# Fitting a two-helix binder to geranylgeranyl pyrophosphate synthase

A phenylalanine juts from a helix of geranylgeranyl pyrophosphate synthase, and both helices of a 65-residue minibinder start out resting on it. Every structure and verdict here comes from prediction, with no affinity measured.

Target: MKMYSVIYVLFKIIGKQVRTKLSQAFNHWLNVPEDKLQIIIEVTEMLHNASLLIDDIEDNSKLRRGFPVAHSIYGIPYVINCANFVYFLGLQKVLTLDHPDAVKVFTSQLLELHKGQGLDIYWRDTYTCPTEEEYKAMALQKTGGLFGLAVGLMQLFSNYKNDLKPLLNTLGLFFQIRDDYANLHSKEYSENKSFCEDLTEGKFSFPTIHAIWSRPESTQVQNILRQRTENVDIKKYCVHYLGVTTVLLS

Starting binder: SDSDDDDDDDDFDFLTAKKFFKKLLLKLMIKVLKQIREFFKKNGEDDKFFIFMKYIVKILLEMLE

A model of the two together, with the target as the first chain:
């Protein structure tokens, strides 16, 4: 069985390339040499694509960008092996940067990504609603995984040594909260994935977490998440209930 | 007609939800830009804030689609 068939299908379904554009934008003041920047961008895209294959399995997803998920076509064991193979191809490409700290940055950021993903799964599968602070910390681990990898590798080749973590955290939290609300409120997002897929998955996303803690006497949101429902009317009711709760940063 | 009730239910109302979603994203984006400005001010790097605005705000605006 050809391992590249799964990878090739993923390459055909290209997203908005936000991480690539952000890396190029940061380079206007980081001034990383172009050959190093291209390697860093390629590693980041490889790992992002591999992580999407794993995420779809972990989330029991049906669609990715409007297409059937890879494991529904090729089977879970094959897709797991292909995604892990690509992680090691990413490491191999990081080694070509020829910097003594590149592997440390790679391993640190991938560990943070997996810790964040592990917390997300743990909360979902044990029906444990995190606090908003715990959720924000998990979201930063997830965004620190791949975008933090790109900027972390870029800073190895830059004279700019100031700590970018507060900036990356602000951007990463914006992306996570945007995606959480888009999952529940955007028709276009629902057409690329199943309608309100986070509710069916039973996922504690920012809107549900905020609503739960805003009304601690109510168990409606938790009970809906526990049902893992595909019923559209129950999902619409939940979204309406969440909508009466204002979501604001601090 | 018999479909009037269904039309009212369906008319909850992708237009209104779309407006709510965009207003929410605009509020989040404004808060993000204020935090980024404070980051560069705190570090004495106002020149880098203008570079950030030139290149990164465009990316954030594209995400409001």

Each variant is built on and compared with the template, the best design so far. Swaps are always in the binder, and the residues they touch belong to the target.

## Along both helices

What comes of Phe12→Leu, Leu24→Met, Phe39→Thr and Glu45→Asp? Phe12 has no stable partner, Leu24 meets target Tyr181, Phe39 grazes Asp163 and Leu167, and Glu45 touches Tyr160. The variant scores level with the template and is set aside. Met24 reaches target Ile177 and Phe206, and Thr39 finds Trp29 and Tyr160, but Asp45 loses its hold, so gains and losses may cancel.

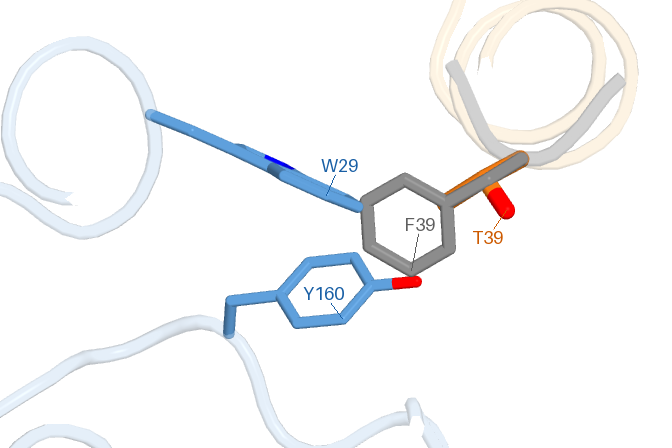
Phe39→Thr by target Trp29 and Tyr160, with the old binder overlaid on the new pose (old side chain gray, new orange, target blue). Throughout, dashed lines are the polar contacts of just the one model drawn; the text counts only contacts that most of the models share.

How do Phe52→Leu and Leu64→Ile fare? Phe52 rests on target Trp29 and Leu167, while Leu64 is free. The pair is expected to help and becomes the template. Leu52 keeps Leu167, Ile64 brushes Phe174, and the binder shifts, bringing its Ile36 against target Leu171. The smaller residue at 52 may let the helices settle, though neither swap is tested alone.

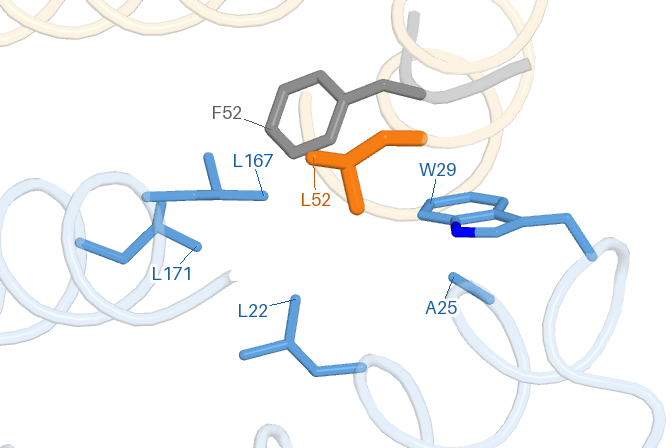
Phe52→Leu among target Leu22, Ala25, Trp29, Leu167 and Leu171.

What about Leu24→Ile, Phe39→Leu, Lys48→Asn and Met63→His? The old residues touch, respectively, target Tyr181; Leu164, Pro166 and Leu167; Trp29 and Tyr160; and Phe175 and Arg178. The predicted effect is neutral, so the template stays. His63 keeps the backbone hydrogen bond to Arg178 and adds Val18 and Phe174, while Leu39 retains only Leu164. The shifted pose seems to trade contacts evenly.

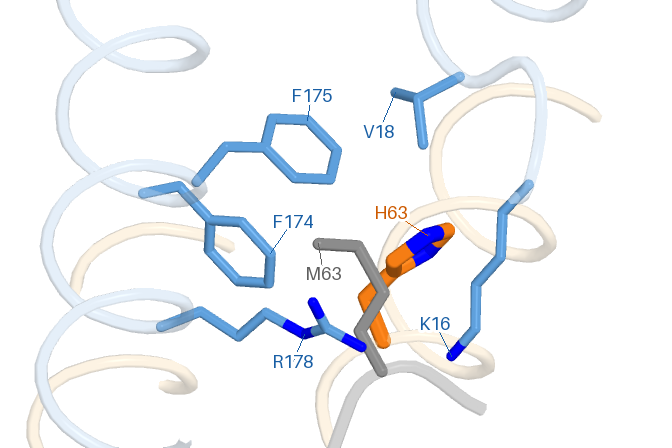
Met63→His near target Val18, Phe174, Phe175 and Arg178.

## The middle of the hairpin

Where do Phe39→Glu and Ile56→Thr lead? Phe39 covers target Leu164, Pro166 and Leu167, and Ile56 meets Leu22. This variant is less likely to bind, by the model. Glu39 hydrogen-bonds to target Tyr160, but Thr56 scarcely reaches Leu22. Polar groups are probably poor replacements on these oily surfaces.

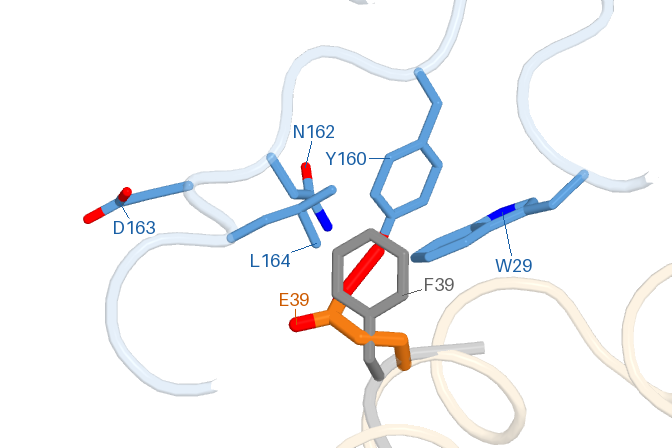
Phe39→Glu near target Trp29, Tyr160 and Leu164, with the old binder overlaid on the new pose.

And Gln35→Glu with Ile51→Phe? Gln35 lies on target Thr170, and Ile51 on His28 and Trp29. The result scores below the template. Both keep their partners, and Glu35 adds a hydrogen bond to Thr170, yet the binder's Leu52 leaves target Leu167. The bulkier ring may disturb nearby packing.

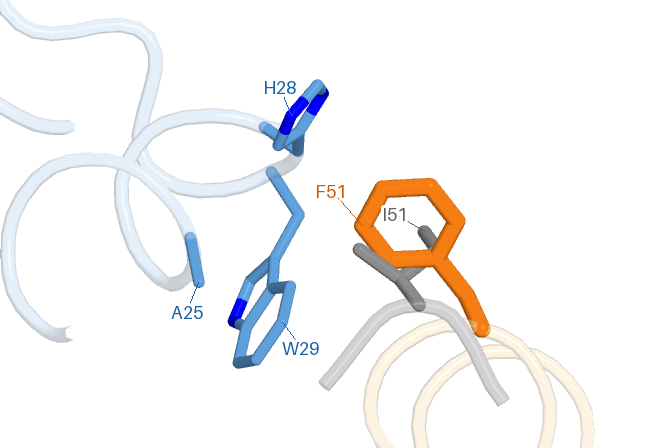
Ile51→Phe beside target Ala25, His28 and Trp29.

## Positions 12 to 21 and the second helix

What follows from Phe12→Arg and Phe40→Gln? Phe12 now touches target Val239, and Phe40 sits on Trp29 and Leu167. The model sees little difference, and the template is unchanged. Neither new residue makes a lasting contact, suggesting that these rings are dispensable or that the accompanying shift in pose compensates.

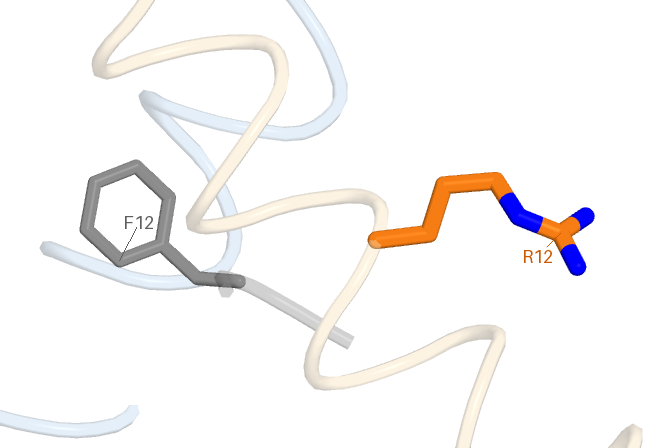
Phe12→Arg, with the old binder overlaid on the new pose and no target residue close enough to draw.

How does Phe12→Leu do alongside Ile59→Ala? Phe12 has its Val239 contact, and Ile59 lies across target Val18 and Lys21. These swaps are expected to hurt. Leu12 touches nothing steadily, and Ala59 only skims Val18. Since losing Phe12 was tolerated before, the missing bulk at 59 is the likelier cause.

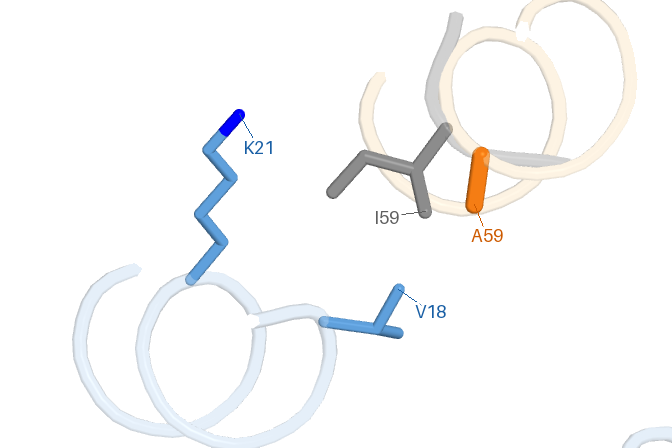
Ile59→Ala facing target Val18 and Lys21.

What happens with Phe14→Ala, Phe21→Ser, Ile59→Asp and Leu60→Ile? Phe14 contacts target His185, Lys187 and Phe195; Phe21 meets Tyr181 and His185; Ile59 covers Val18 and Lys21; and Leu60 rests on Phe174. The variant scores far below the template. Ala14 detaches, Ser21 keeps only Tyr181, and Ile60 stays on Phe174. Asp59 forms a salt bridge with target Lys21, apparently too little to repay so much lost nonpolar surface.

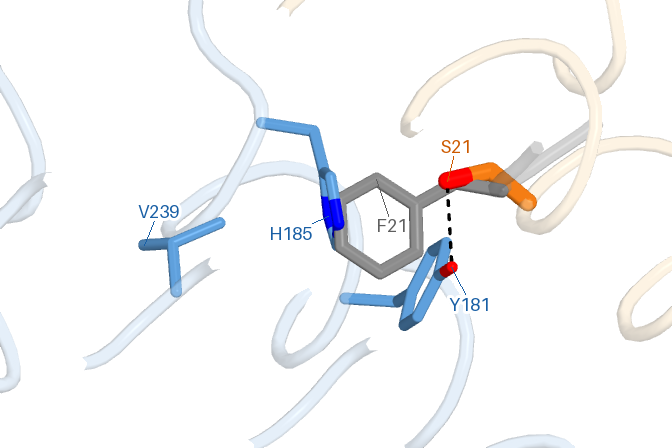
Phe21→Ser near target Tyr181, His185 and Val239.

How are Tyr55→Ile and Ile59→Trp received? Tyr55 lies on target Ala25 and His28, hydrogen-bonding to the latter, while Ile59 spans Val18 and Lys21. By the model, binding becomes less likely. Ile55 keeps only Ala25, and Trp59 meets Val18, Phe174 and Phe175. The binder's Met63 loses its backbone bond to target Arg178, so the large ring may crowd its neighbors.

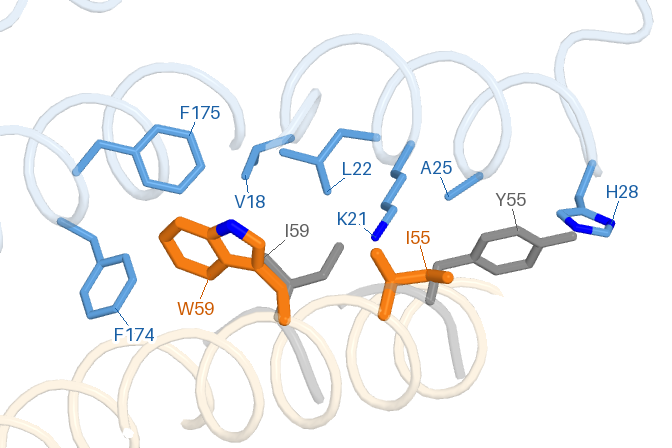
Ile59→Trp and Tyr55→Ile near target Val18, Lys21, Ala25, His28, Phe174 and Phe175.

What do Phe21→Met and Ile64→Thr bring? Phe21 leans on target Tyr181 and His185, and Ile64 lightly touches Phe174. Together they score below the template. Met21 keeps both partners, whereas Thr64 loses contact and the binder's Ile51 and Ile56 slip off target Trp29 and Leu22. A loosened second helix is a plausible cause.

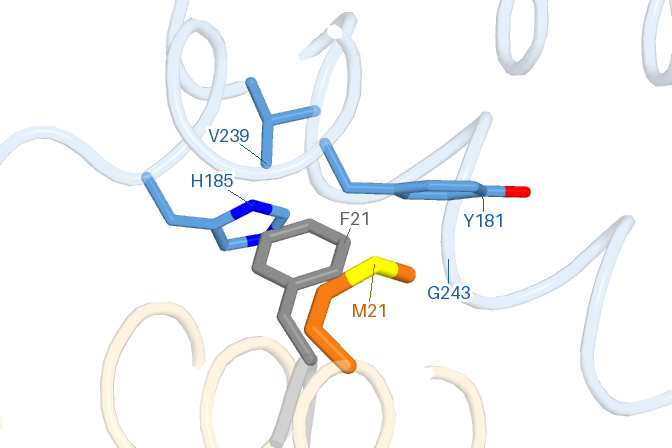
Phe21→Met near target Tyr181, His185, Val239 and Gly243.

What if Phe21→Met comes with Asp13→Gly, Phe39→Leu and Phe49→Leu? Phe21 sits on target Tyr181 and His185, Phe39 covers Leu164, Pro166 and Leu167, and Asp13 and Phe49 lack steady partners. This set is more likely to bind, by the model, and is the new template. In a shifted pose, Met21 nestles among target Ile177, Tyr181, Phe206 and Pro207, and Leu49 reaches Trp29. The backbones of Gly13 and Leu39 hydrogen-bond to His240 and Tyr160, respectively. Methionine's flexibility may suit this pocket, but its value evidently depends on the accompanying swaps.

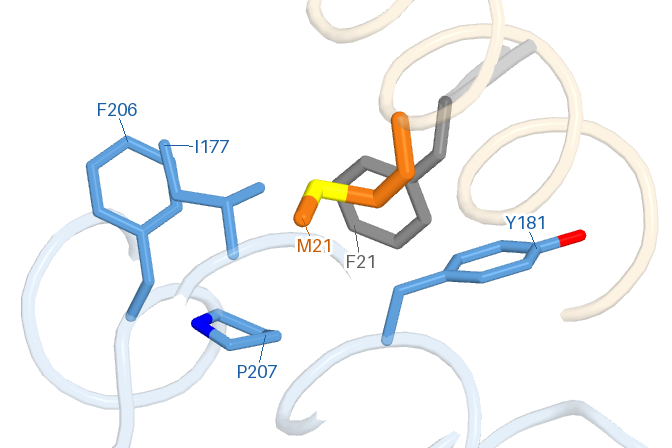
Phe21→Met among target Ile177, Tyr181, Phe206 and Pro207, with the old binder overlaid on the new pose.

## The central target helix and its flanks

What is the effect of Lys31→Gln and Val32→Thr? Both old residues touch target Thr170, and Val32 also meets Leu167 and Leu171. The change is expected to hurt. Gln31 keeps Thr170, while Thr32 retains only the leucines. Threonine resembles valine in shape, but its hydroxyl probably sits poorly against these nonpolar side chains.

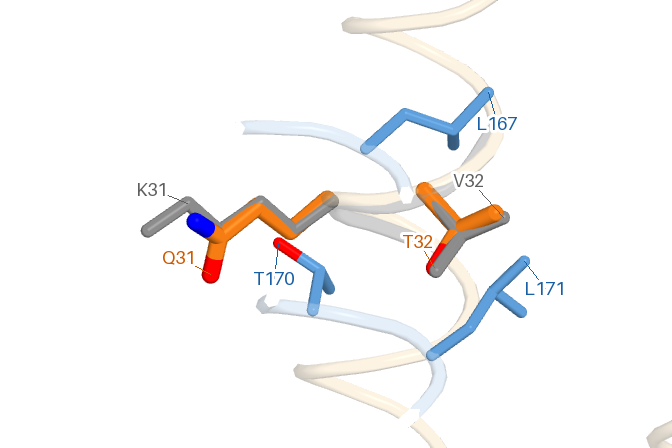
Val32→Thr and Lys31→Gln against target Leu167, Thr170 and Leu171.

Do Ser3→Lys and Leu60→Ile matter? Ser3 is free, and Leu60 rests on target Leu171 and Phe174. The template scores above this variant. Lys3 stays free and Ile60 keeps both partners. The binder's Met63 leaves target Phe174, but other contacts appear, so there is no clear explanation.

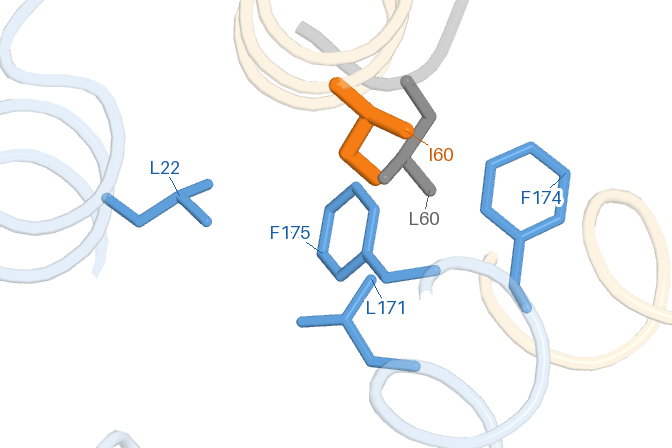
Leu60→Ile among target Leu22, Leu171, Phe174 and Phe175.

How about Gln35→Asn and Glu62→Ser? Gln35 touches target Leu167 and hydrogen-bonds to Thr170 and the Pro166 backbone, while Glu62 grazes Lys21. The prediction hardly moves, and the template stands. Asn35 preserves all those interactions, suggesting that either amide serves, and Ser62 gives up only a marginal contact.

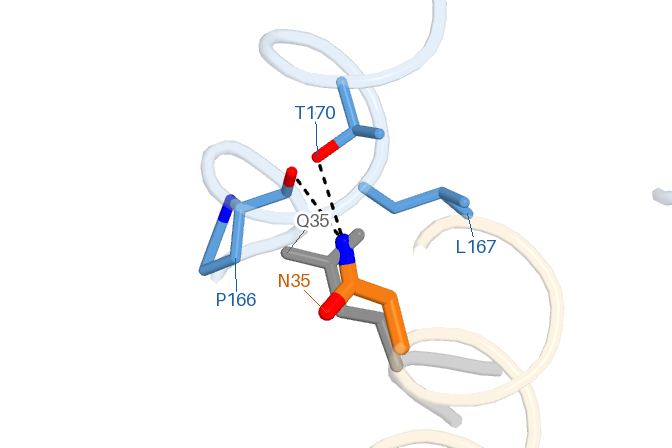
Gln35→Asn beside target Pro166, Leu167 and Thr170.

What results from Thr16→Gln and Tyr55→Glu? Thr16 touches target Val247, and Tyr55 lies on Ala25 and His28. The pair scores above the template and replaces it. Gln16 extends to target Gly243 as well, and the binder's Leu28 regains Ile177, while Glu55 only brushes its partners. Glutamine's reach may contribute, and the ring at 55 appears unnecessary.

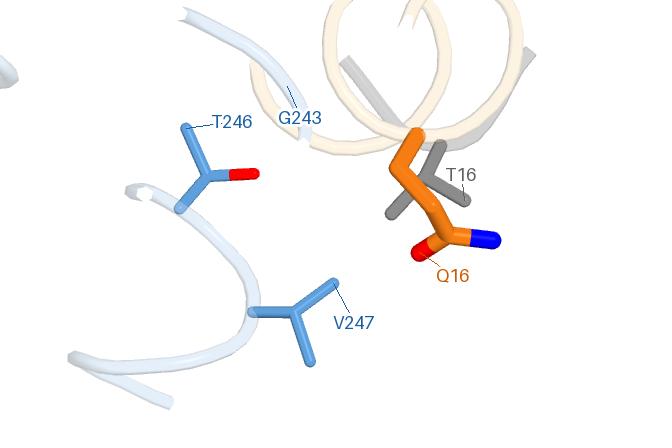
Thr16→Gln near target Gly243, Thr246 and Val247.

What do Lys31→Tyr and Val32→Tyr do? Lys31 touches target Thr170, and Val32 fits against Leu167, Thr170 and Leu171. The variant is far less likely to bind, by the model, which cannot place it with confidence. With no reliable contacts to inspect, one can only infer that two large rings overfill a close fit.

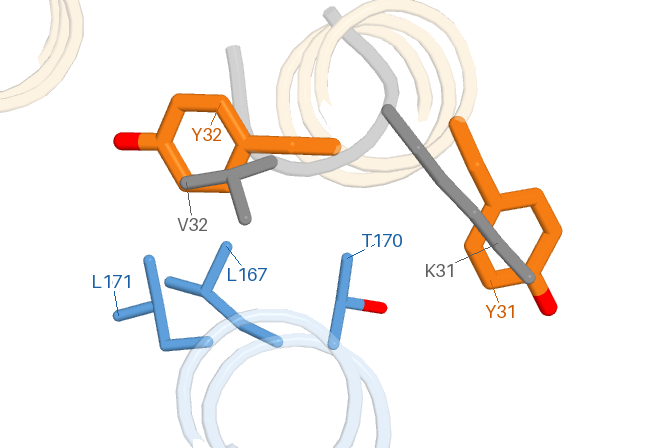
Val32→Tyr and Lys31→Tyr by target Leu167, Thr170 and Leu171.

## What this target wants

The best design carries Asp13→Gly, Thr16→Gln, Phe21→Met, Phe39→Leu, Phe49→Leu, Phe52→Leu, Tyr55→Glu and Leu64→Ile. It scores far above the start, with a confidently predicted interface.

Final binder: SDSDDDDDDDDFGFLQAKKFMKKLLLKLMIKVLKQIRELFKKNGEDDKLFILMKEIVKILLEMIE

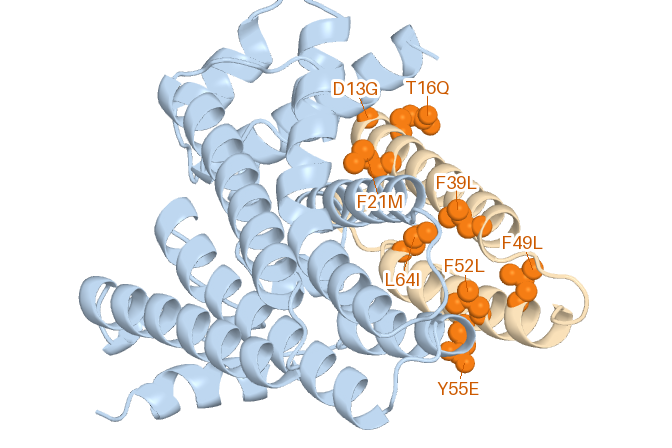
The final complex, with the target pale blue, the binder pale orange and side chains that differ from the start as orange spheres.

The predictions favor medium-sized nonpolar side chains along the target helix bearing Leu167, Leu171, Phe174 and Ile177. The binder's Leu25, Leu28, Val32, Ile36, Leu60, Met63 and Ile64 supply that cover. On one flank, binder Phe14, Phe20 and Met21 engage the region around target Tyr181, His185 and Phe206. On the other, binder Leu52, Ile56 and Ile59 lie against the target helix running from Lys21 to Phe26. An amide at binder position 35 suits target Thr170 and the Pro166 backbone, while positions 12, 55 and 62 appear more forgiving.

Though swaps were never tested singly, the predictions argue against polar residues at binder positions 32, 56 and 64, large rings at 31, 32 and 51, and shrinking, enlarging or charging Ile59. They also discourage trading nonpolar packing for a lone hydrogen bond or salt bridge.